# Nanobody variants against HisIE

The target is the histidine biosynthesis bifunctional protein HisIE.

Target sequence: MDDSEIAYDERGLVPCVIQDWRSGEVLTLAYMNAQSLAATRRTGELHLWSRSRSELWRKGATSGNTQAVRAIRADCDGDSLLALVEPAGPACHTGERTCFYRGEIEPPAPHEALPALERTIAARARTAAAGSYTAQLLADPRLAGEKVREEAEEVTRAAREETDERVAEEAADVLYHLAVLLRGRGLALADAAEVLSGRRRGEGVVSEPRTDEDSLGHHD

Starting nanobody, numbered sequentially along the chain: EVQLVESGGGLVQPGRSLTLSCAASGFSVSTNAVGWYRQAPGKQRELVAAIVGTLIQYADSVKGRFTISRDNAKNSIYLQMNSLRPEDTALYYCAKLGDPINDDFFLSDAKYWGQGTQVTVSS

Predicted structure:
Amino acid sequence: MDDSEIAYDERGLVPCVIQDWRSGEVLTLAYMNAQSLAATRRTGELHLWSRSRSELWRKGATSGNTQAVRAIRADCDGDSLLALVEPAGPACHTGERTCFYRGEIEPPAPHEALPALERTIAARARTAAAGSYTAQLLADPRLAGEKVREEAEEVTRAAREETDERVAEEAADVLYHLAVLLRGRGLALADAAEVLSGRRRGEGVVSEPRTDEDSLGHHD
Amino acid sequence: EVQLVESGGGLVQPGRSLTLSCAASGFSVSTNAVGWYRQAPGKQRELVAAIVGTLIQYADSVKGRFTISRDNAKNSIYLQMNSLRPEDTALYYCAKLGDPINDDFFLSDAKYWGQGTQVTVSS
Repeated sequence: MDDSEIAYDERGLVPCVIQDWRSGEVLTLAYMNAQSLAATRRTGELHLWSRSRSELWRKGATSGNTQAVRAIRADCDGDSLLALVEPAGPACHTGERTCFYRGEIEPPAPHEALPALERTIAARARTAAAGSYTAQLLADPRLAGEKVREEAEEVTRAAREETDERVAEEAADVLYHLAVLLRGRGLALADAAEVLSGRRRGEGVVSEPRTDEDSLGHHD
Repeated sequence: EVQLVESGGGLVQPGRSLTLSCAASGFSVSTNAVGWYRQAPGKQRELVAAIVGTLIQYADSVKGRFTISRDNAKNSIYLQMNSLRPEDTALYYCAKLGDPINDDFFLSDAKYWGQGTQVTVSS
């Protein structure tokens, strides 16, 4: 992206949607100016412009909930940006995962389900709570593997013999058990998604992204 | 084919006990979430008790009175109902449930149901 394509407003600002690089969750909306964009490119960490304080700030400088930038995109008119980030923790100053937790929260959108599931699995891995089904699966990788195979068989049977709803239910069980199995190896569904993304060669996917601190030279 | 066949219902006096049985086929009760639901006349179906692995959960209204168990060799699940009350009158269903992702069966849906067995508690 060429910075000359950015259409800053009369105050020298551009709105920036901040989205999780791995999960696709929209985390917040904030503002950037040329200074904050330059700082972001130089450091690889998201920098914003505080409208209320009229100052540059690095996201998470106080809380430690920094946001490493993987990509910055402009919309078709260049008057808004999208920053794809890897957050170190909750994105909202209130401690919430995203700033968009008010309004019509129920029912959650389908794309929110897998990230939420993986956070639940990670929480169960930390607590190892007695009686937890997820904790039992995490403690027994052979059982987790058996459940993945069982649920996969049920999806194929349901696809031949049952309703669309039943097929979707069995597919959801495959996704759950697969996510647990992957967690036992320190992996997530996004790691599988990264493999798939790499298979779409020539559509903007690179094999090894350069660090955000080195935007020129030998890594390109 | 998944099948669930309940038995053991009947008419019983308040304070007495009853054991419900459910024969399952087409899946293993040892590795799947299973449980009991009930539906009283004019009410919605509600989860009574459920089990998967070592996780067991009961509705508040039956805690301390009802016990869920399973026999893996017979591929069966049971509901021991003690100290029965008139409000326990309902059609009781055996079910295969979705996995309790948050360790809360009350958030899970049943995948398959049996035909039910009637329990009537009256003096």

Every structure here is predicted, and every verdict on binding is computed from those structures rather than measured.

## Round 1: lysine 111 to arginine

In the starting design, our first parent, Lys111 of the binder's CDR3 loop forms salt bridges with target Glu151, Glu170 and Asp173 and rests against Arg166. The binder bearing arginine here is predicted to perform like the parent, so lysine stays.

Arg111 pairs with target Glu169 and Asp173 but brings its charge close to Arg166. Either positive side chain seems to suit this acidic patch.

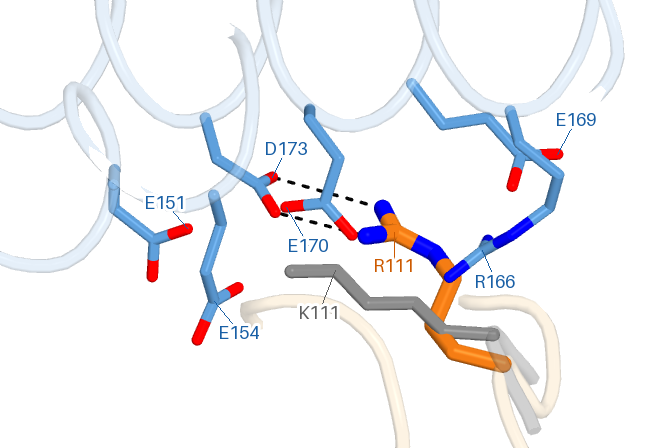
Lysine 111 to arginine, with the old side chain in gray, the new one in orange, and target residues including Glu151, Glu169, Glu170 and Asp173 in blue. The close-ups each come from a single predicted structure, whose polar contacts are dashed; only those that persist from model to model count as bonds in the text.

## Round 2: lysine 96 to tyrosine and proline 100 to tryptophan

Both swaps lie in CDR3, where Lys96 forms a salt bridge with target Glu154 and Pro100 lies against target Tyr133. The pair is predicted to be unfavorable for binding and is dropped.

The variant cannot be placed reliably on the target. Losing a charge pair could hurt, as could replacing a compact, rigid proline with a bulky ring, but the two effects cannot be separated.

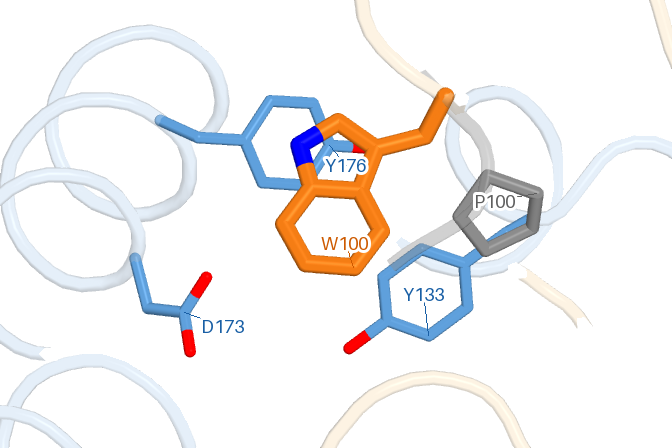
Proline 100 to tryptophan, with target Tyr133, Asp173 and Tyr176.

## Round 3: valine 52 to glycine

Val52, in the binder's CDR2, also leans on target Tyr133. When you put glycine here, predicted affinity for the target falls, so the parent keeps valine.

No dependable model of the complex emerges. Glycine removes the nonpolar side chain that meets the tyrosine and makes the backbone more flexible, and either change could account for the loss.

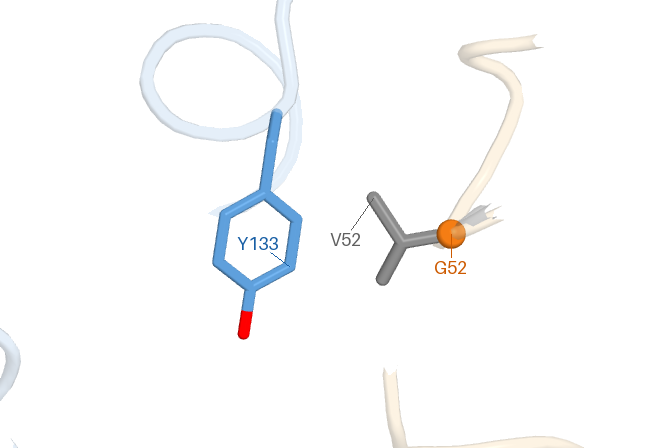
Valine 52 to glycine, overlaid on the parent's pose beside target Tyr133.

## Round 4: glycine 53 to lysine

The next CDR2 residue, Gly53, only grazes target Gln136. The binder bearing lysine here outperforms the parent in the prediction and becomes the new parent.

Lys53 lies against target Tyr133, Gln136 and Leu143. It forms no salt bridge, so the gain probably comes from its long hydrocarbon stem covering surface that glycine cannot reach.

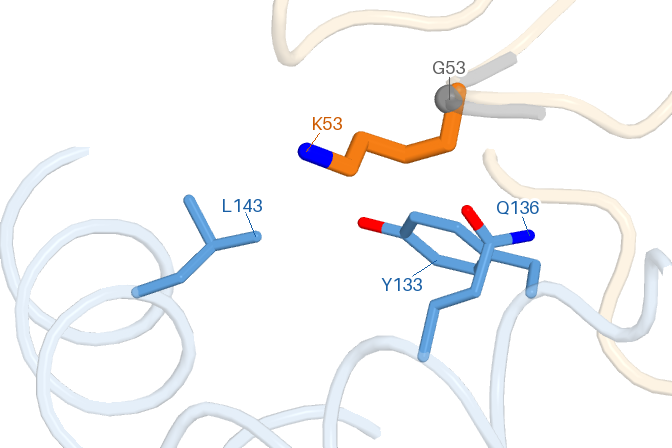
Glycine 53 to lysine, with target Tyr133, Gln136 and Leu143.

## Round 5: aspartate 104 to asparagine and serine 108 to valine

Neither Asp104 nor Ser108, both in CDR3, makes lasting contact with the target. Together the swaps are predicted to be favorable for binding, and both are carried forward.

The new residues make no lasting contact either, and binder Asp99 loses a hydrogen bond to target His177. The contacts do not explain the gain, though an effect on loop shape is possible.

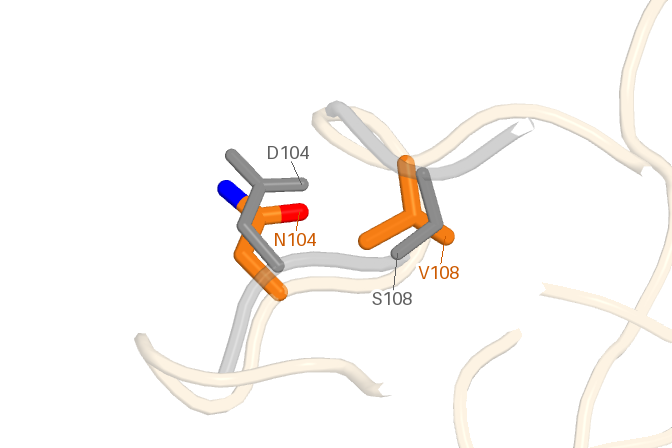
Aspartate 104 to asparagine and serine 108 to valine, with no target residue near enough to draw.

## Round 6: valine 52 to alanine and aspartate 103 to glycine

Binder Val52 touches target Tyr133. Asp103, in CDR3, forms a salt bridge with target Arg124 and hydrogen bonds with Ser132 and the backbone of Tyr133. When you put both swaps into the binder, predicted affinity falls sharply, and the parent stands.

The bound arrangement becomes uncertain. Both swaps trim side chains that hold the target around Tyr133, which probably loosens the grip there, although neither can be blamed alone.

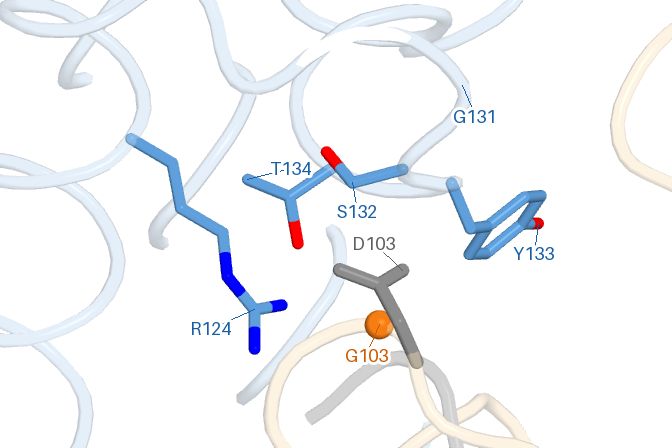
Aspartate 103 to glycine, with target Arg124 and the stretch from Gly131 to Thr134.

## Round 7: valine 52 to glutamate

This swap puts a negative charge where binder Val52 meets target Tyr133. The binder bearing glutamate is predicted to underperform the parent by a wide margin and is set aside.

There is no trustworthy pose to inspect, but burying a carboxylate without a positive partner is generally costly. Taken with the glycine result, this suggests that the position needs some nonpolar bulk.

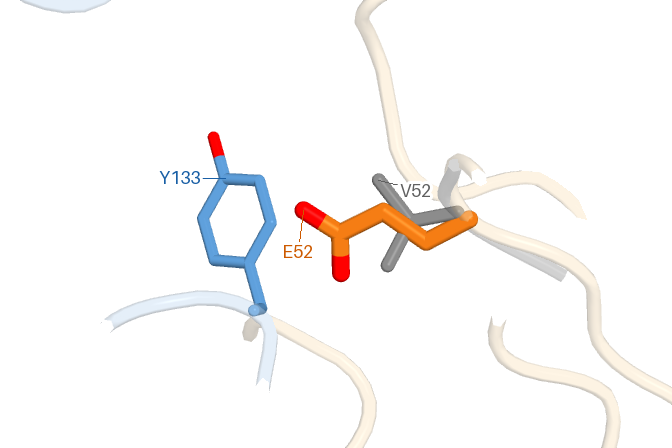
Valine 52 to glutamate, superimposed on the parent's pose next to target Tyr133.

## Round 8: isoleucine 101 to leucine

In CDR3, Ile101 nestles against target Leu117 and Tyr176, both on helices. Leucine is predicted to be strongly unfavorable for binding, so isoleucine stays.

The model settles on no convincing complex, leaving the size of the loss unexplained. The two residues are isomers that branch at different carbons, so a difference in fit is more plausible than one in hydrophobicity.

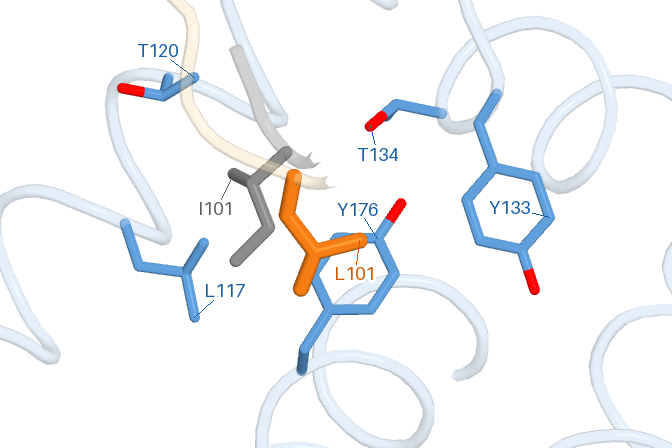
Isoleucine 101 to leucine, with target residues including Leu117, Tyr133 and Tyr176.

## Round 9: asparagine 32 to leucine

Asn32, in CDR1, hydrogen bonds to target Lys147 and Glu150. When you put leucine in its place, computed affinity drops steeply, and the parent is unchanged.

The variant's placement is unreliable, so the reason is an inference. An amide can both donate and accept hydrogen bonds, whereas the similarly sized leucine side chain offers these charged neighbors neither.

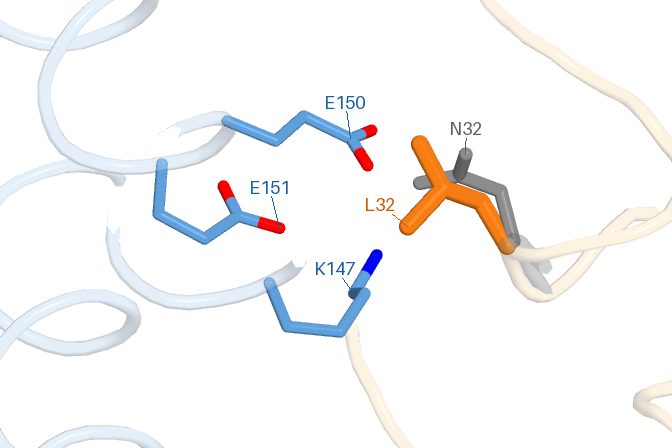
Asparagine 32 to leucine, overlaid on the parent's pose with target Lys147, Glu150 and Glu151.

## Round 10: aspartate 99 to proline

Asp99, in CDR3, hydrogen bonds to target Tyr133, touches both Tyr133 and Tyr176, and sits near Glu151 and Asp173. The binder bearing proline is predicted to outperform the parent and takes its place.

Pro99 gives up the hydrogen bond but fits against target Tyr133, Asp173, Tyr176 and His177. Removing a negative charge from an acidic neighborhood probably relieves repulsion, and the ring may also steady the loop. A hydrogen bond can be worth losing when the residue that makes it carries an unsuitable charge.

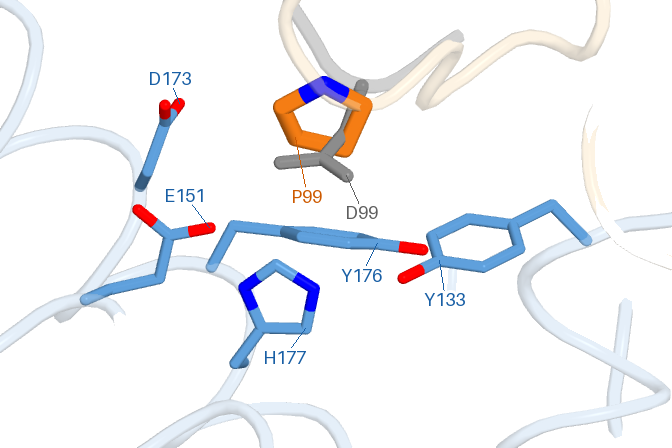
Aspartate 99 to proline, with target Tyr133, Glu151, Asp173, Tyr176 and His177.

## Round 11: aspartate 103 to tyrosine and tyrosine 112 to isoleucine

Binder Asp103 holds target Arg124, Ser132 and Tyr133, while Tyr112, at the end of CDR3, hydrogen bonds to target Arg157, Glu162 and Arg166. The combined swaps are computed to be highly unfavorable for binding, and neither is kept.

No credible pose results. Tyrosine lacks aspartate's charge and isoleucine lacks tyrosine's hydroxyl, so two polar networks are probably disrupted at once, with each one's share of the loss unknown.

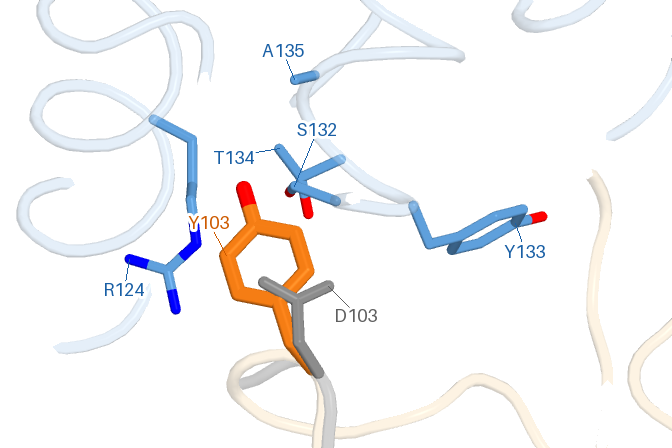
Aspartate 103 to tyrosine, placed on the parent's pose with target Arg124 and Ser132 through Ala135.

## Round 12: asparagine 104 to aspartate

This swap restores the starting residue at binder position 104, where asparagine has no persistent target contact. When you put aspartate back, predicted affinity holds, and the parent retains Asn104.

Asp104 likewise finds no steady partner. This points to Val108 as the likelier source of the gain in round 5, although the parent has since acquired Pro99, so the comparison is indirect.

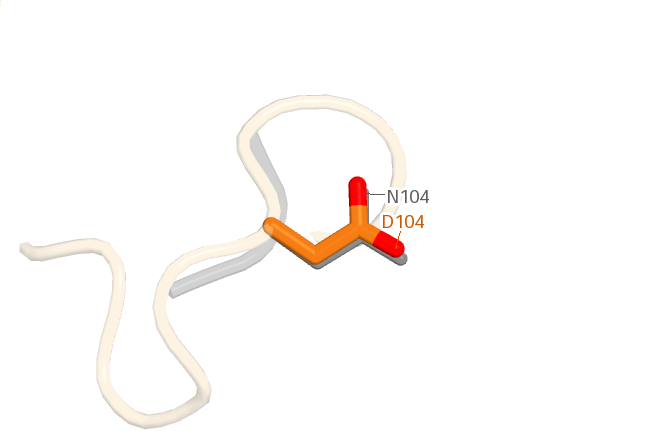
Asparagine 104 to aspartate, with no target residue close enough to show.

## Round 13: isoleucine 101 to tyrosine

Binder Ile101 still rests on target Leu117 and Tyr176. The binder bearing tyrosine is predicted to perform about as well as the parent, which keeps isoleucine.

Tyr101 preserves both contacts, hydrogen bonds to target Asp173, and adds a backbone hydrogen bond to target Thr134. Binder Asn102 also gains a hydrogen bond to target Arg124. These bonds may only repay the cost of pulling polar groups out of water. Since tyrosine is tolerated and leucine is not, neither size nor branching gives a simple rule here.

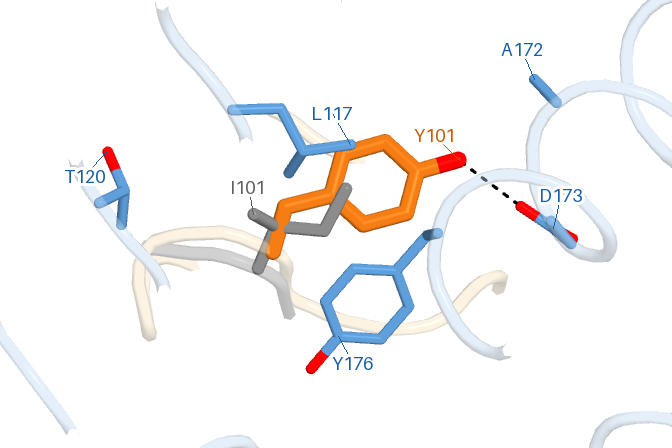
Isoleucine 101 to tyrosine, with target residues including Leu117, Asp173 and Tyr176.

## Round 14: asparagine 102 to tyrosine and lysine 111 to aspartate

In the parent's CDR3, Asn102 just brushes target Thr120 and Arg124, while Lys111 pairs with target Glu151, Glu170 and Asp173. These swaps together are predicted to be very unfavorable for binding and are discarded.

The modelled complex is too uncertain to read. Reversing a charge amid acidic residues plausibly turns attraction into repulsion, but the larger side chain at binder position 102 may contribute too.

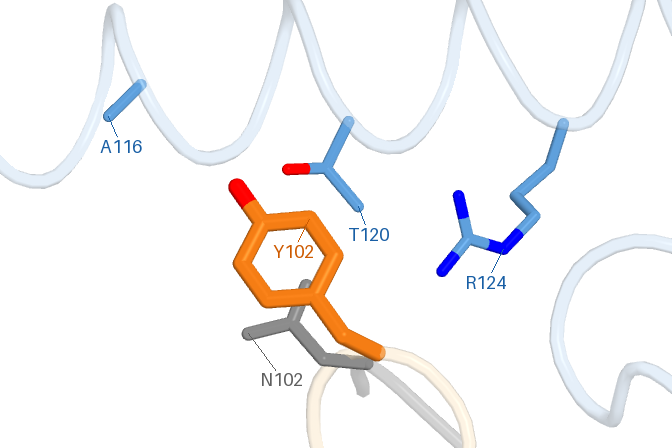
Asparagine 102 to tyrosine, overlaid on the parent's pose with target Ala116, Thr120 and Arg124.

## The best design and what HisIE wants

The best design is the parent from round 10, combining glycine 53 to lysine, aspartate 99 to proline, aspartate 104 to asparagine and serine 108 to valine. It is predicted to bind far better than the start, and its interface is modelled with confidence.

Final sequence: EVQLVESGGGLVQPGRSLTLSCAASGFSVSTNAVGWYRQAPGKQRELVAAIVKTLIQYADSVKGRFTISRDNAKNSIYLQMNSLRPEDTALYYCAKLGPPINDNFFLVDAKYWGQGTQVTVSS

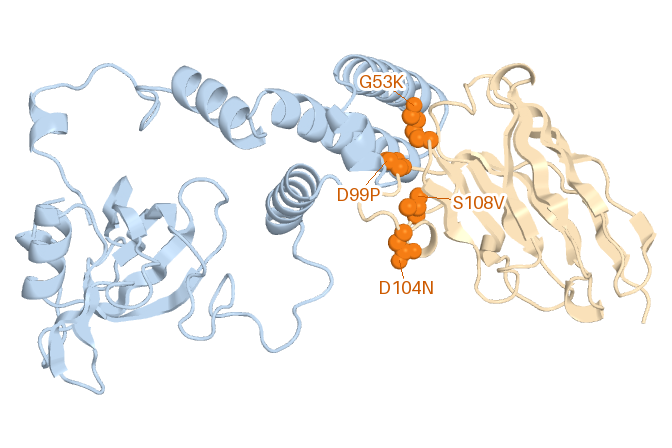
The whole final complex, with the target in pale blue, the binder in pale orange, and side chains that differ from the start as orange spheres.

The predictions favor nonpolar contact around target Tyr133, supplied by binder Val52, Pro99, Pro100 and probably the stem of Lys53. Nearby, binder position 101 meets target Leu117 and Tyr176 about equally well with isoleucine or tyrosine. Valine at binder position 108 appears worth keeping, despite having no steady contact.

Around this center, the predictions favor matched polar partners. Binder Asn32 offers an amide to target Lys147 and Glu150, and lysine or arginine at binder position 111 serves the acidic patch around target Asp173. The best design also keeps Asp103 for target Arg124 and Ser132, and Tyr112 for target Arg157, Glu162 and Arg166, though these two are tested only in paired swaps.

The predictions argue against glycine or glutamate at binder position 52, leucine at 32 or 101, and aspartate at 99. With less certainty, they also discourage an acid at 111 and the loss of the acid at 103.